User: The target is a winged helix-turn-helix transcriptional regulator from a Candidatus Saccharibacteria bacterium.

Target sequence: MIKTNNVEILKALADETRLRLLSKIVDSKRPTLTCEIIDSCASFLELSQPTISHHINKLVLAGILNEHKQSKQKAYTLNFMLLESIGIDIAKLSNQ

Starting nanobody binder, numbered sequentially: QVQLQESGGGLVQPGGSLRLSCSASGSVSIIQEMGWYRQALGKQRELVANIPGLTRKFYIDSVKGRFTISRDNAKNMVYLQMNSLKPEDTAVYFCNALINRPDNPNRADDYWGQGTQVTVSS

Backbone model:
């Protein structure tokens, strides 16, 4: 199992767009099932689909989002296990 | 190769209590999230409560203050303590877990139990 590097996590979080994306995911009524479709996130943030896909991929590679299948589509959920294990309260961090 | 098994459902009078349990067994890696959903007759399945991680708990408004979700990570168990039960809580209750794939820690799959009936009736 590859151990996630804390520096890589912090680098992935150090971006205004990625923090805005995470804030939306955290604020949803279903906190672990948020951006199921890239175009839903792109519409909300007023960004292009390739731009959102790029940011989501950075968060997945750092382990901050888990990618999984929901029906026939990709879905992404916050990896609270990882963030809590290193002392990051993502709700507080992404709110500002 | 992961199996979820619920227990603790049954018939109870209004105002009564039930405790649901769910165990995850098989080739279980890291469990990211555990939770409870319910489906009443003629309705869609709805989230009731979950623990997305180790410490955060979420409840829908209709059960806040009455239901308590808890998780024993060492035993791969999740529980739902249901107090002050009302007839509108009658439903089949399903355990759900989001579990990482053993070969890819950035990917996870949803698993579901078979469901346990909870009936609140006088």
């Amino acid at each position: 199992m590859i151990k996630t590097n804390n520096v890589e996590i912090l680098k992935a979080l150090a971006d205004e767009t990625r923090l805005r994306l995470l804030s939306k995911i955290v604020d949803s009524k279903r906190p672990t099932l948020t951006c199921e479709i890239i175009d839903s996130c792109a519409s909300f943030l007023e960004l292009s689909q390739p731009t959102i896909s790029h940011h989501i991929n950075k968060l997945v590679l750092a382990g901050i989002l888990n990618e999984h299948k929901q029906s026939k589509q990709k879905a992404y959920t916050l990896n609270f296990m990882l963030l809590e294990s290193i002392g990051i309260d993502i709700a507080k961090l992404s709110n500002q | 190769q992961v199996q979820l098994q619920e227990s603790g459902g049954g018939l109870v009078q209004p105002g009564g209590s039930l405790r649901l349990s769910c165990s995850a067994s098989g080739s279980v890696s890291i469990i990211q999230e555990m939770g409870w959903y319910r489906q009443a007759l003629g309705k869609q399945r709805e989230l009731v409560a979950n623990i997305p991680g180790l410490t955060r708990k979420f409840y829908i408004d209709s059960v806040k203050g009455r239901f308590t979700i808890s998780r024993d990570n060492a035993k791969n168990m999740v529980y739902l303590q249901m107090n002050s039960l009302k007839p509108e809580d009658t439903a089949v209750y399903f355990c759900n877990a989001l579990i990482n794939r053993p070969d890819n820690p950035n990917r996870a799959d949803d698993y579901w139990g078979q469901g346990t009936q909870v009936t609140v009736s006088s």

Reply: All structures and outcomes here come from computation, not from experimental measurement.

User: The first trial is Ala108Val, in the binder's CDR3. What happens?

Reply: Predicted affinity increases. The starting design has no reliable pose, whereas Val108 rests against the target's Asn66 and His68 and forms a backbone-to-backbone hydrogen bond with Glu67. These lie in a strand, and valine's preference for an extended backbone probably helps the pairing. This becomes the running best.

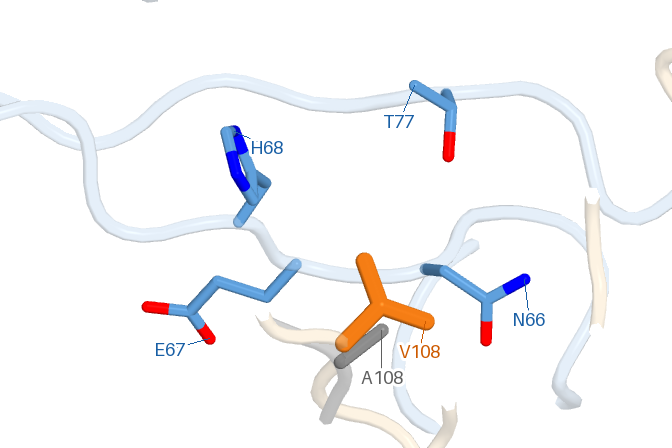
Ala108Val beside target Asn66, Glu67 and His68, with the old side chain gray, the new one orange and target residues blue. In every panel, a dashed line is a polar contact in that particular model; the text follows the consensus of the predictions, so the two can differ.

User: What about Gly53Ser, in CDR2?

Reply: Predicted binding is essentially unchanged. Gly53 only grazes the target's helical Phe80, Met81 and Glu84. Serine adds a hydrogen bond to Glu84, but the binder's Leu54 loses its backbone bond to that residue, and both Gln32 and Leu54 come off target Met81. These effects seem to cancel, and glycine stays.

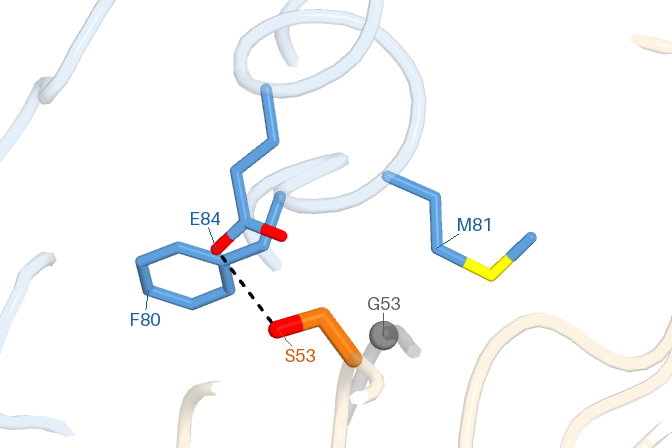
Gly53Ser with target Phe80, Met81 and Glu84.

User: And Val108Glu?

Reply: It is predicted to weaken binding greatly, and no dependable pose remains. Valine's nonpolar contact with target Asn66 and His68 may be hard to replace with a flexible, charged side chain, especially near the acidic Glu67. Val108 stays.

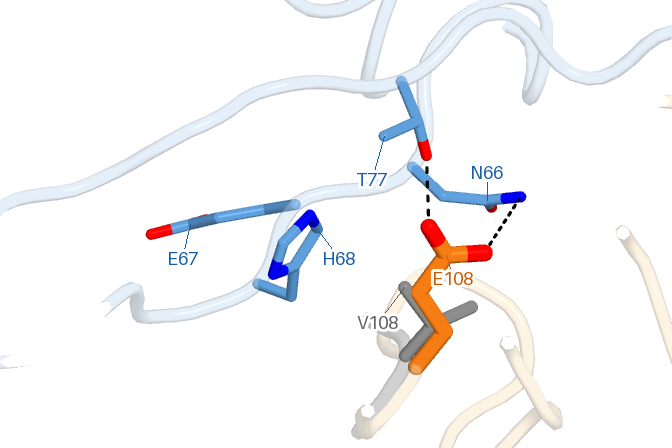
Val108Glu with target Asn66, Glu67 and His68.

User: How do Thr55Ser and Arg56His in CDR2 fare together with Asn106Ser in CDR3?

Reply: Predicted affinity holds about level. Ser55 keeps threonine's hydrogen bond to target Glu84, and His56 lies against Phe80 as arginine does. Ser106 gives up asparagine's contact with target Val60 but retains the backbone pairing with Glu67. Most interactions survive, and the running best stands.

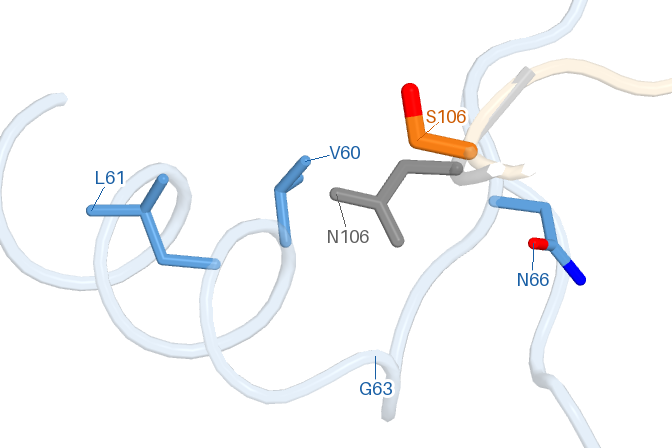
Asn106Ser near target Val60, Gly63 and Asn66.

User: Next come Gly53Met and Phe58Tyr in CDR2, with Pro105Gly in CDR3.

Reply: Predicted binding is much weaker, and the binder cannot be placed reliably. Originally, Gly53 skims the target's Phe80 helix, Phe58 brushes Lys29, and Pro105 contacts Ile2. Methionine might crowd the helix and glycine might loosen CDR3, but their effects cannot be separated. None is kept.

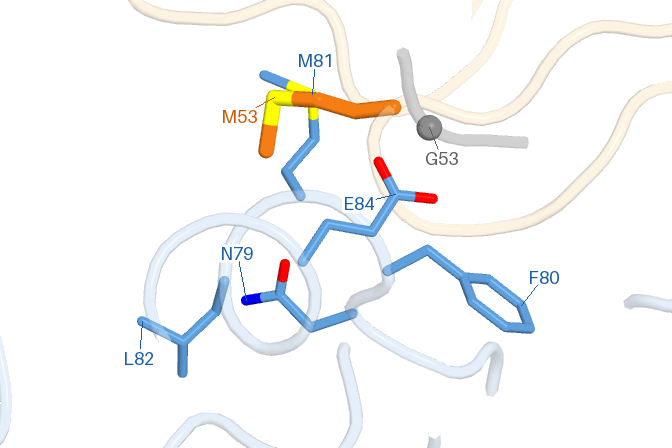
Gly53Met overlaid on the earlier design's pose, with target Phe80, Met81 and Glu84.

User: What do Gly53Tyr, Asn106Met and Val108His do?

Reply: Together they are predicted to impair binding severely, leaving no trustworthy pose. They alter the glycine beside the target's helix and both residues that pair with target Glu67. Disturbing two patches at once could explain it, though this trial singles out no mutation. The set is dropped.

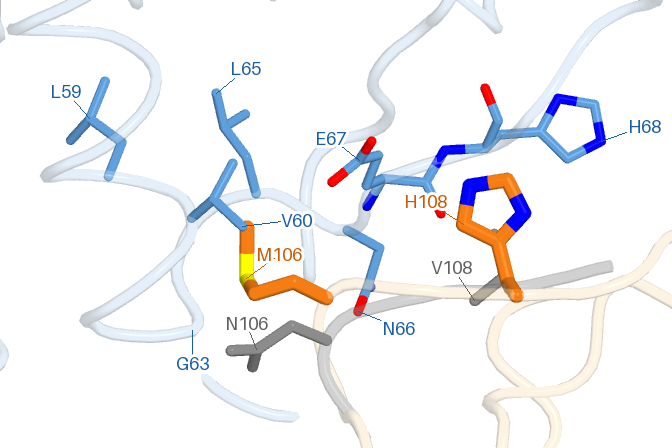
Asn106Met and Val108His overlaid on the earlier design's pose, with target Val60, Asn66, Glu67 and His68.

User: How about Gln32Asn in CDR1, with Asn106Trp and Val108Thr?

Reply: Predicted affinity decreases, and the binder shifts. Asn32 hydrogen-bonds to target Asn66 and Asn79, where glutamine leans on Asn66 and Met81. Trp106 moves from target Val60 to Asn5, Thr108 hardly reaches Asn66, and neither pairs with Glu67. The binder's Leu54 also loses its bond to Glu84.

New contacts from binder Ile30 to Met81, and Leu98 to Asn66 and His68, apparently cannot make up for the lost backbone bonds. The running best is unchanged.

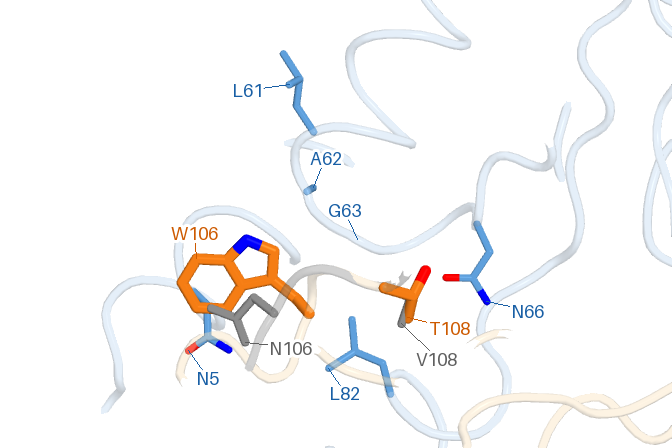
Asn106Trp and Val108Thr near target Asn5 and Asn66, with the old binder overlaid on the new pose.

User: What follows from Leu54Asp, Arg56Ile and Val108Tyr?

Reply: Predicted affinity falls sharply, with no credible pose. In the running best, Leu54 covers target Met81 and bonds to Glu84 through its backbone, while Arg56 lies on Phe80. Aspartate could be repelled by Glu84, and tyrosine may not fit valine's place on the strand, but either explanation is tentative. All three are discarded.

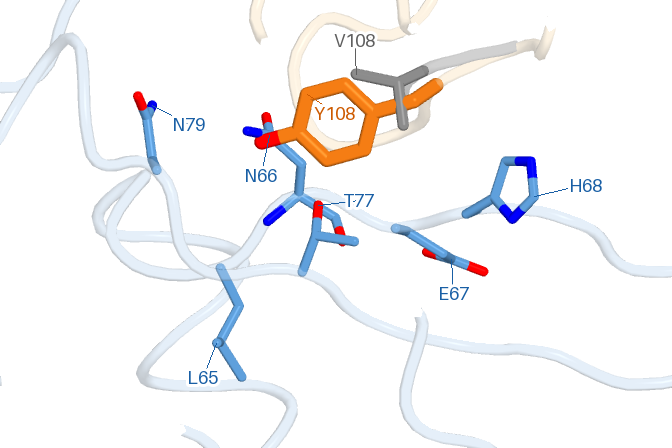
Val108Tyr overlaid on the earlier design's pose, with target Asn66, Glu67 and His68.

User: And Leu54Trp alone?

Reply: Predicted binding is weaker, and the pose becomes uncertain. Tryptophan is hydrophobic too, but its broad, rigid ring may be unable to sit on target Met81 while preserving the backbone bond to Glu84, as leucine does. Leu54 stays.

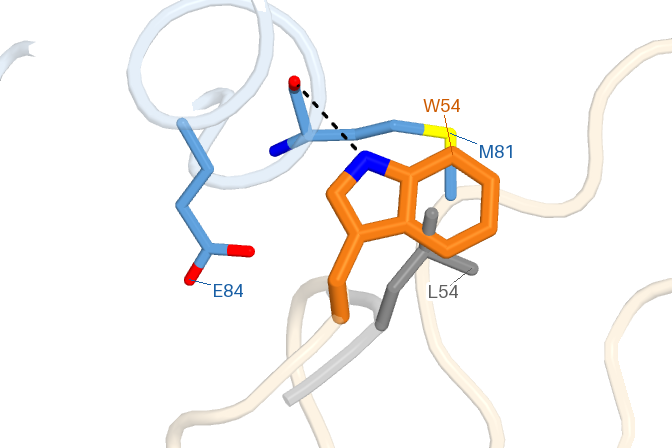
Leu54Trp with target Met81 and Glu84.

User: What does Gly53Tyr do by itself?

Reply: It is predicted to weaken binding drastically, enough on its own to leave no reliable pose. Since glycine and serine both fit beside target Phe80, Met81 and Glu84, the likely problem is too little room for a ring. Glycine is retained.

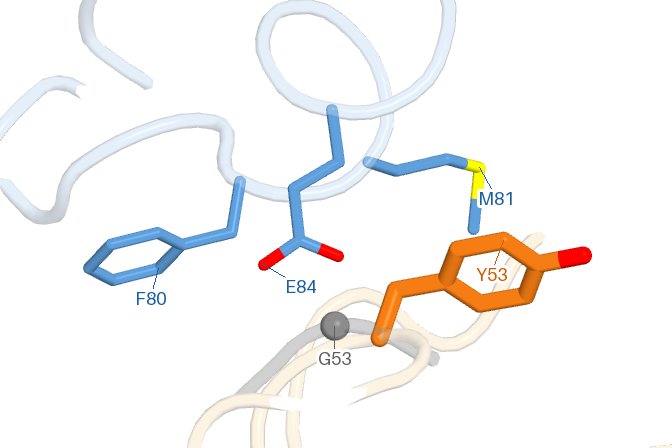
Gly53Tyr with target Phe80, Met81 and Glu84.

User: And Gln32Asn by itself?

Reply: This is predicted to strengthen binding. Glutamine's packing against target Asn66 and Met81 gives way to hydrogen bonds with Asn66 and Asn79, suggesting that the shorter side chain positions its amide better. The binder's Thr55 gains a backbone bond to Glu84, although its Arg107 now sits near the like-charged target Lys69.

Asn32 joins the running best. The earlier setback involving it probably arises from the accompanying mutations at 106 and 108.

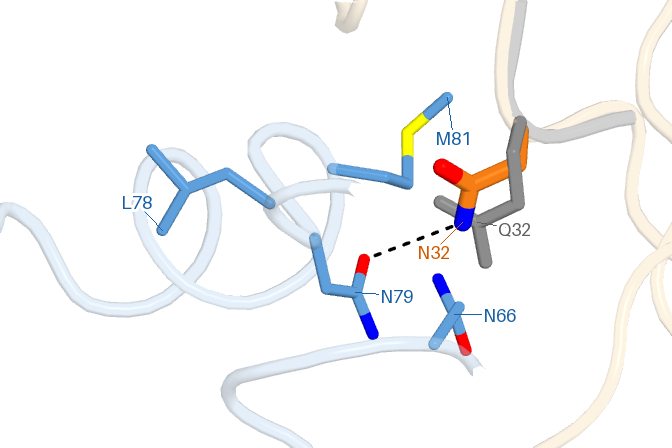
Gln32Asn with target Asn66, Asn79 and Met81.

User: With Asn32 in place, what does Gly53Tyr do?

Reply: Predicted affinity again decreases steeply, without a dependable pose. The CDR1 change apparently opens no extra space where Gly53 meets the target's helix, so glycine stays.

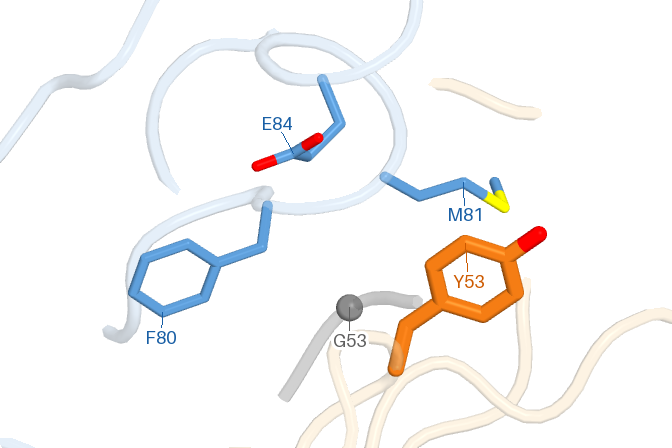
Gly53Tyr in the Asn32 design, with target Phe80, Met81 and Glu84.

User: What about Asn32Tyr and Glu33Tyr in CDR1, plus Val108Phe?

Reply: The combination is predicted to impair binding heavily, and no convincing pose emerges. Rings replace the amide that bonds to target Asn66 and Asn79, the valine on the strand, and a glutamate with no consistent target contact. Crowding around Asn66 is plausible but cannot be assigned to one mutation. None carries forward.

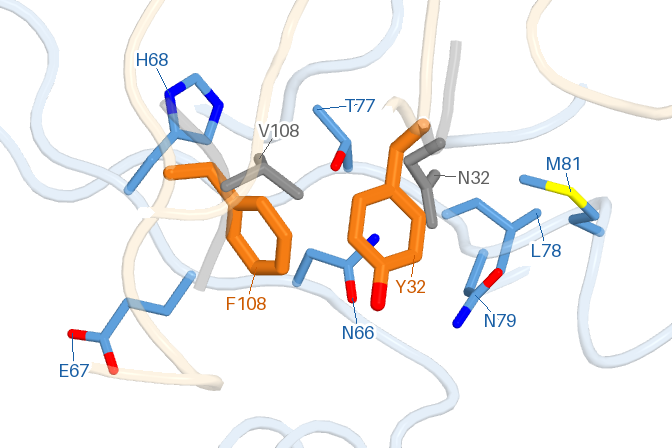
Val108Phe and Asn32Tyr with target Asn66, His68 and Asn79.

User: Next are Arg56Asn and Phe58Ile, with Asn100Ser in CDR3.

Reply: Predicted binding is far weaker, with the binder's placement unresolved. Beforehand, Arg56 contacts target Phe80 and bonds to Glu84 through its backbone, Phe58 rests on Lys29, and Asn100 hydrogen-bonds to Asn66. All three replacements are smaller and may fall short of those partners. The running best stands.

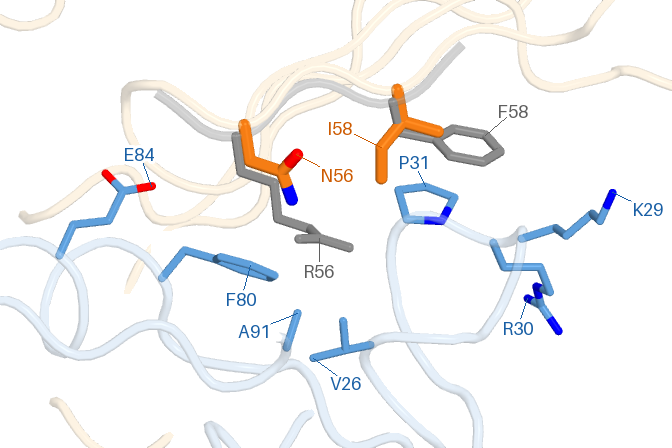
Arg56Asn and Phe58Ile with target Lys29, Phe80 and Glu84.

User: How does Pro52Met, in CDR2, fare?

Reply: It is predicted to improve binding. Methionine keeps proline's contact with target Phe80 and also reaches Pro31, plausibly because it is longer and flexible. Binder Ile30 settles on Met81, while Asn32 trades its bond to Asn66 for packing on Asn79 and a bond to Phe80's backbone. Binder Arg107 is also no longer close to Lys69. Met52 enters the running best.

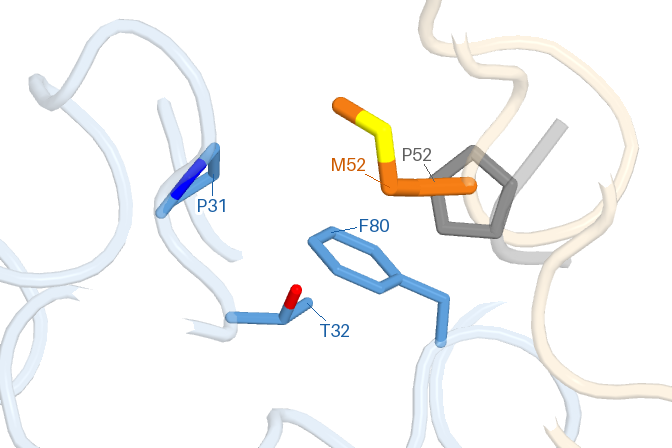
Pro52Met with target Pro31 and Phe80.

User: And Arg107Ile, in CDR3?

Reply: Predicted affinity stays about the same. Arginine's salt bridge with target Glu67 is exchanged for isoleucine's packing against Lys69, whose side chain is largely nonpolar. The trade appears even, and the mutation is not adopted here.

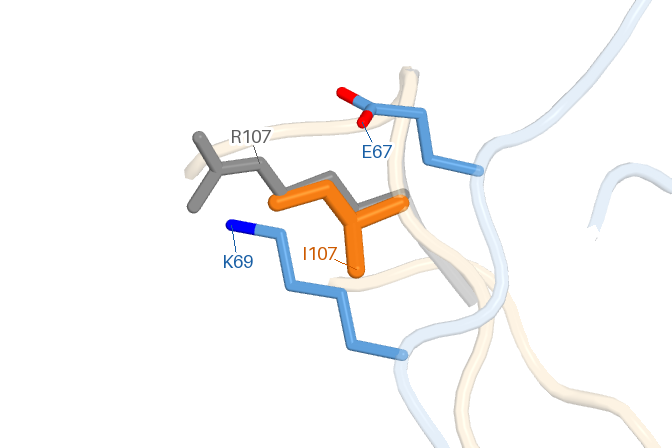
Arg107Ile with target Glu67 and Lys69.

User: What if Arg107Ile comes with Phe58Glu and the CDR3 mutation Asp110Glu?

Reply: Predicted binding is stronger. Ile107 again swaps the Glu67 salt bridge for contact with target Lys69. Glu110 keeps aspartate's hydrogen bond to target His68 and, one carbon longer, also packs against it. Glu58 loses phenylalanine's contact with Lys29 and finds no steady partner, while binder Met52 leaves Pro31.

Since Arg107Ile alone is neutral, the gain probably involves one or both glutamates, but neither is isolated. All three join the running best.

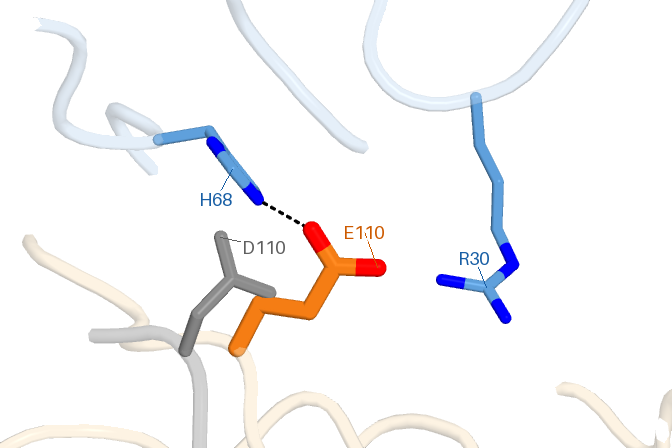
Asp110Glu with target Arg30 and His68.

User: What does Val108Leu do?

Reply: Predicted affinity decreases. Leucine preserves the pairing with target Glu67 and the contact with Asn66, but touches Thr77 instead of His68. Binder Leu98 loses its own contact with Thr77, and Glu110 its hydrogen bond to His68. The extra length seems to disturb these neighbors, so valine stays.

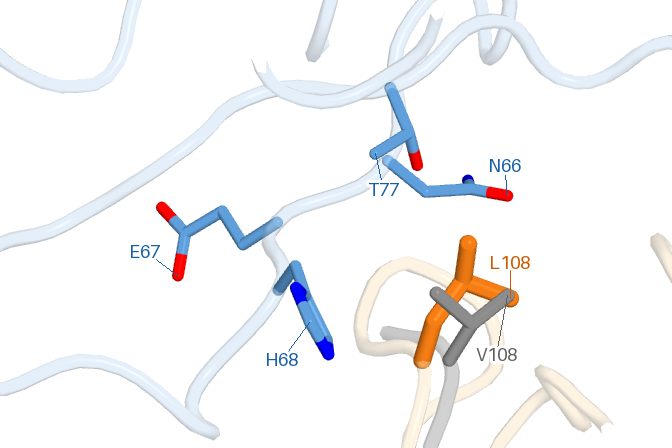
Val108Leu with target Asn66, His68 and Thr77.

User: And Asn100Ser, Asn106His and Val108His together?

Reply: They are predicted to weaken binding. Ser100 loses asparagine's bond to target Asn66. His106 moves from target Val60 to Ile2 and, like binder Pro105, gains a backbone bond to Asn66. His108 leaves His68, hydrogen-bonds to Asn66 and Thr77, and touches Asn79. The Glu67 pairing survives.

Binder Asn32 gains a bond to Leu78's backbone but loses its Asn79 bond and Met81 contact, and Glu110 loses its His68 bond. The new hydrogen bonds apparently do not offset these losses, and the set is not kept.

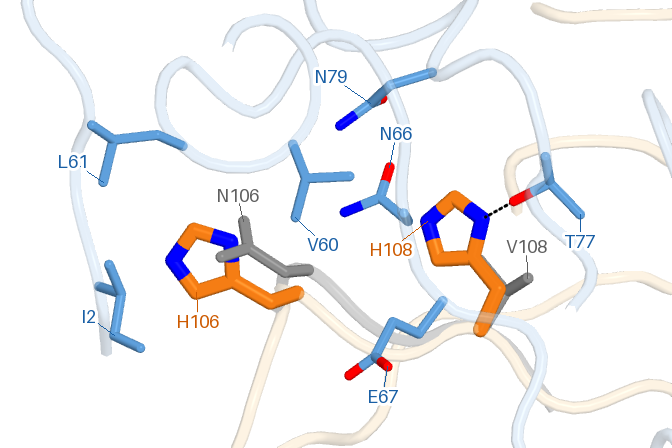
Val108His and Asn106His with target Ile2, Asn66, Glu67 and Thr77.

User: Which design is best overall?

Reply: The one carrying Gln32Asn, Pro52Met, Phe58Glu, Arg107Ile, Ala108Val and Asp110Glu. Its predicted binding is far stronger than the starting design's, with moderate confidence in the modelled interface.

Final sequence: QVQLQESGGGLVQPGGSLRLSCSASGSVSIINEMGWYRQALGKQRELVANIMGLTRKEYIDSVKGRFTISRDNAKNMVYLQMNSLKPEDTAVYFCNALINRPDNPNIVDEYWGQGTQVTVSS

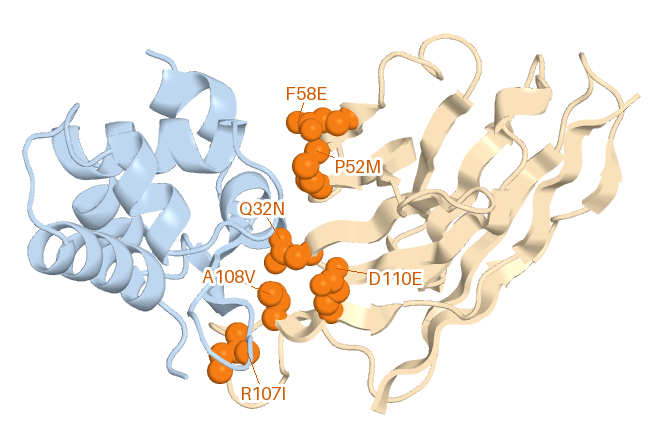
The whole final complex, with the target pale blue, the binder pale orange and side chains that differ from the start as orange spheres.

User: What does this target want from a binder?

Reply: Along the target's Asn66–His68 strand, the predictions favor CDR3 backbone pairing with Glu67 through binder positions 106 and 108, with compact, nonpolar valine at 108. Around these, Asn100 bonds to target Asn66 and Glu110 engages His68, while position 107 accepts arginine or isoleucine.

At the target's Phe80–Glu84 helix, they favor nonpolar contact from binder Met52 and Arg56 on Phe80, and from Ile30 and Leu54 on Met81. A short amide at 32 bonds to target Asn79 and the adjacent backbone, a hydroxyl at 55 bonds to Glu84, and position 53 is best kept tiny. Target Arg30 also meets binder Glu33, Tyr37, Asn96 and Leu98 in the final model, though no trial isolates their contribution.

The predictions argue against tyrosine at binder position 53, tryptophan at 54, and glutamate or even leucine at 108. They favor modest adjustments that preserve the backbone pairing and neighboring contacts over added bulk.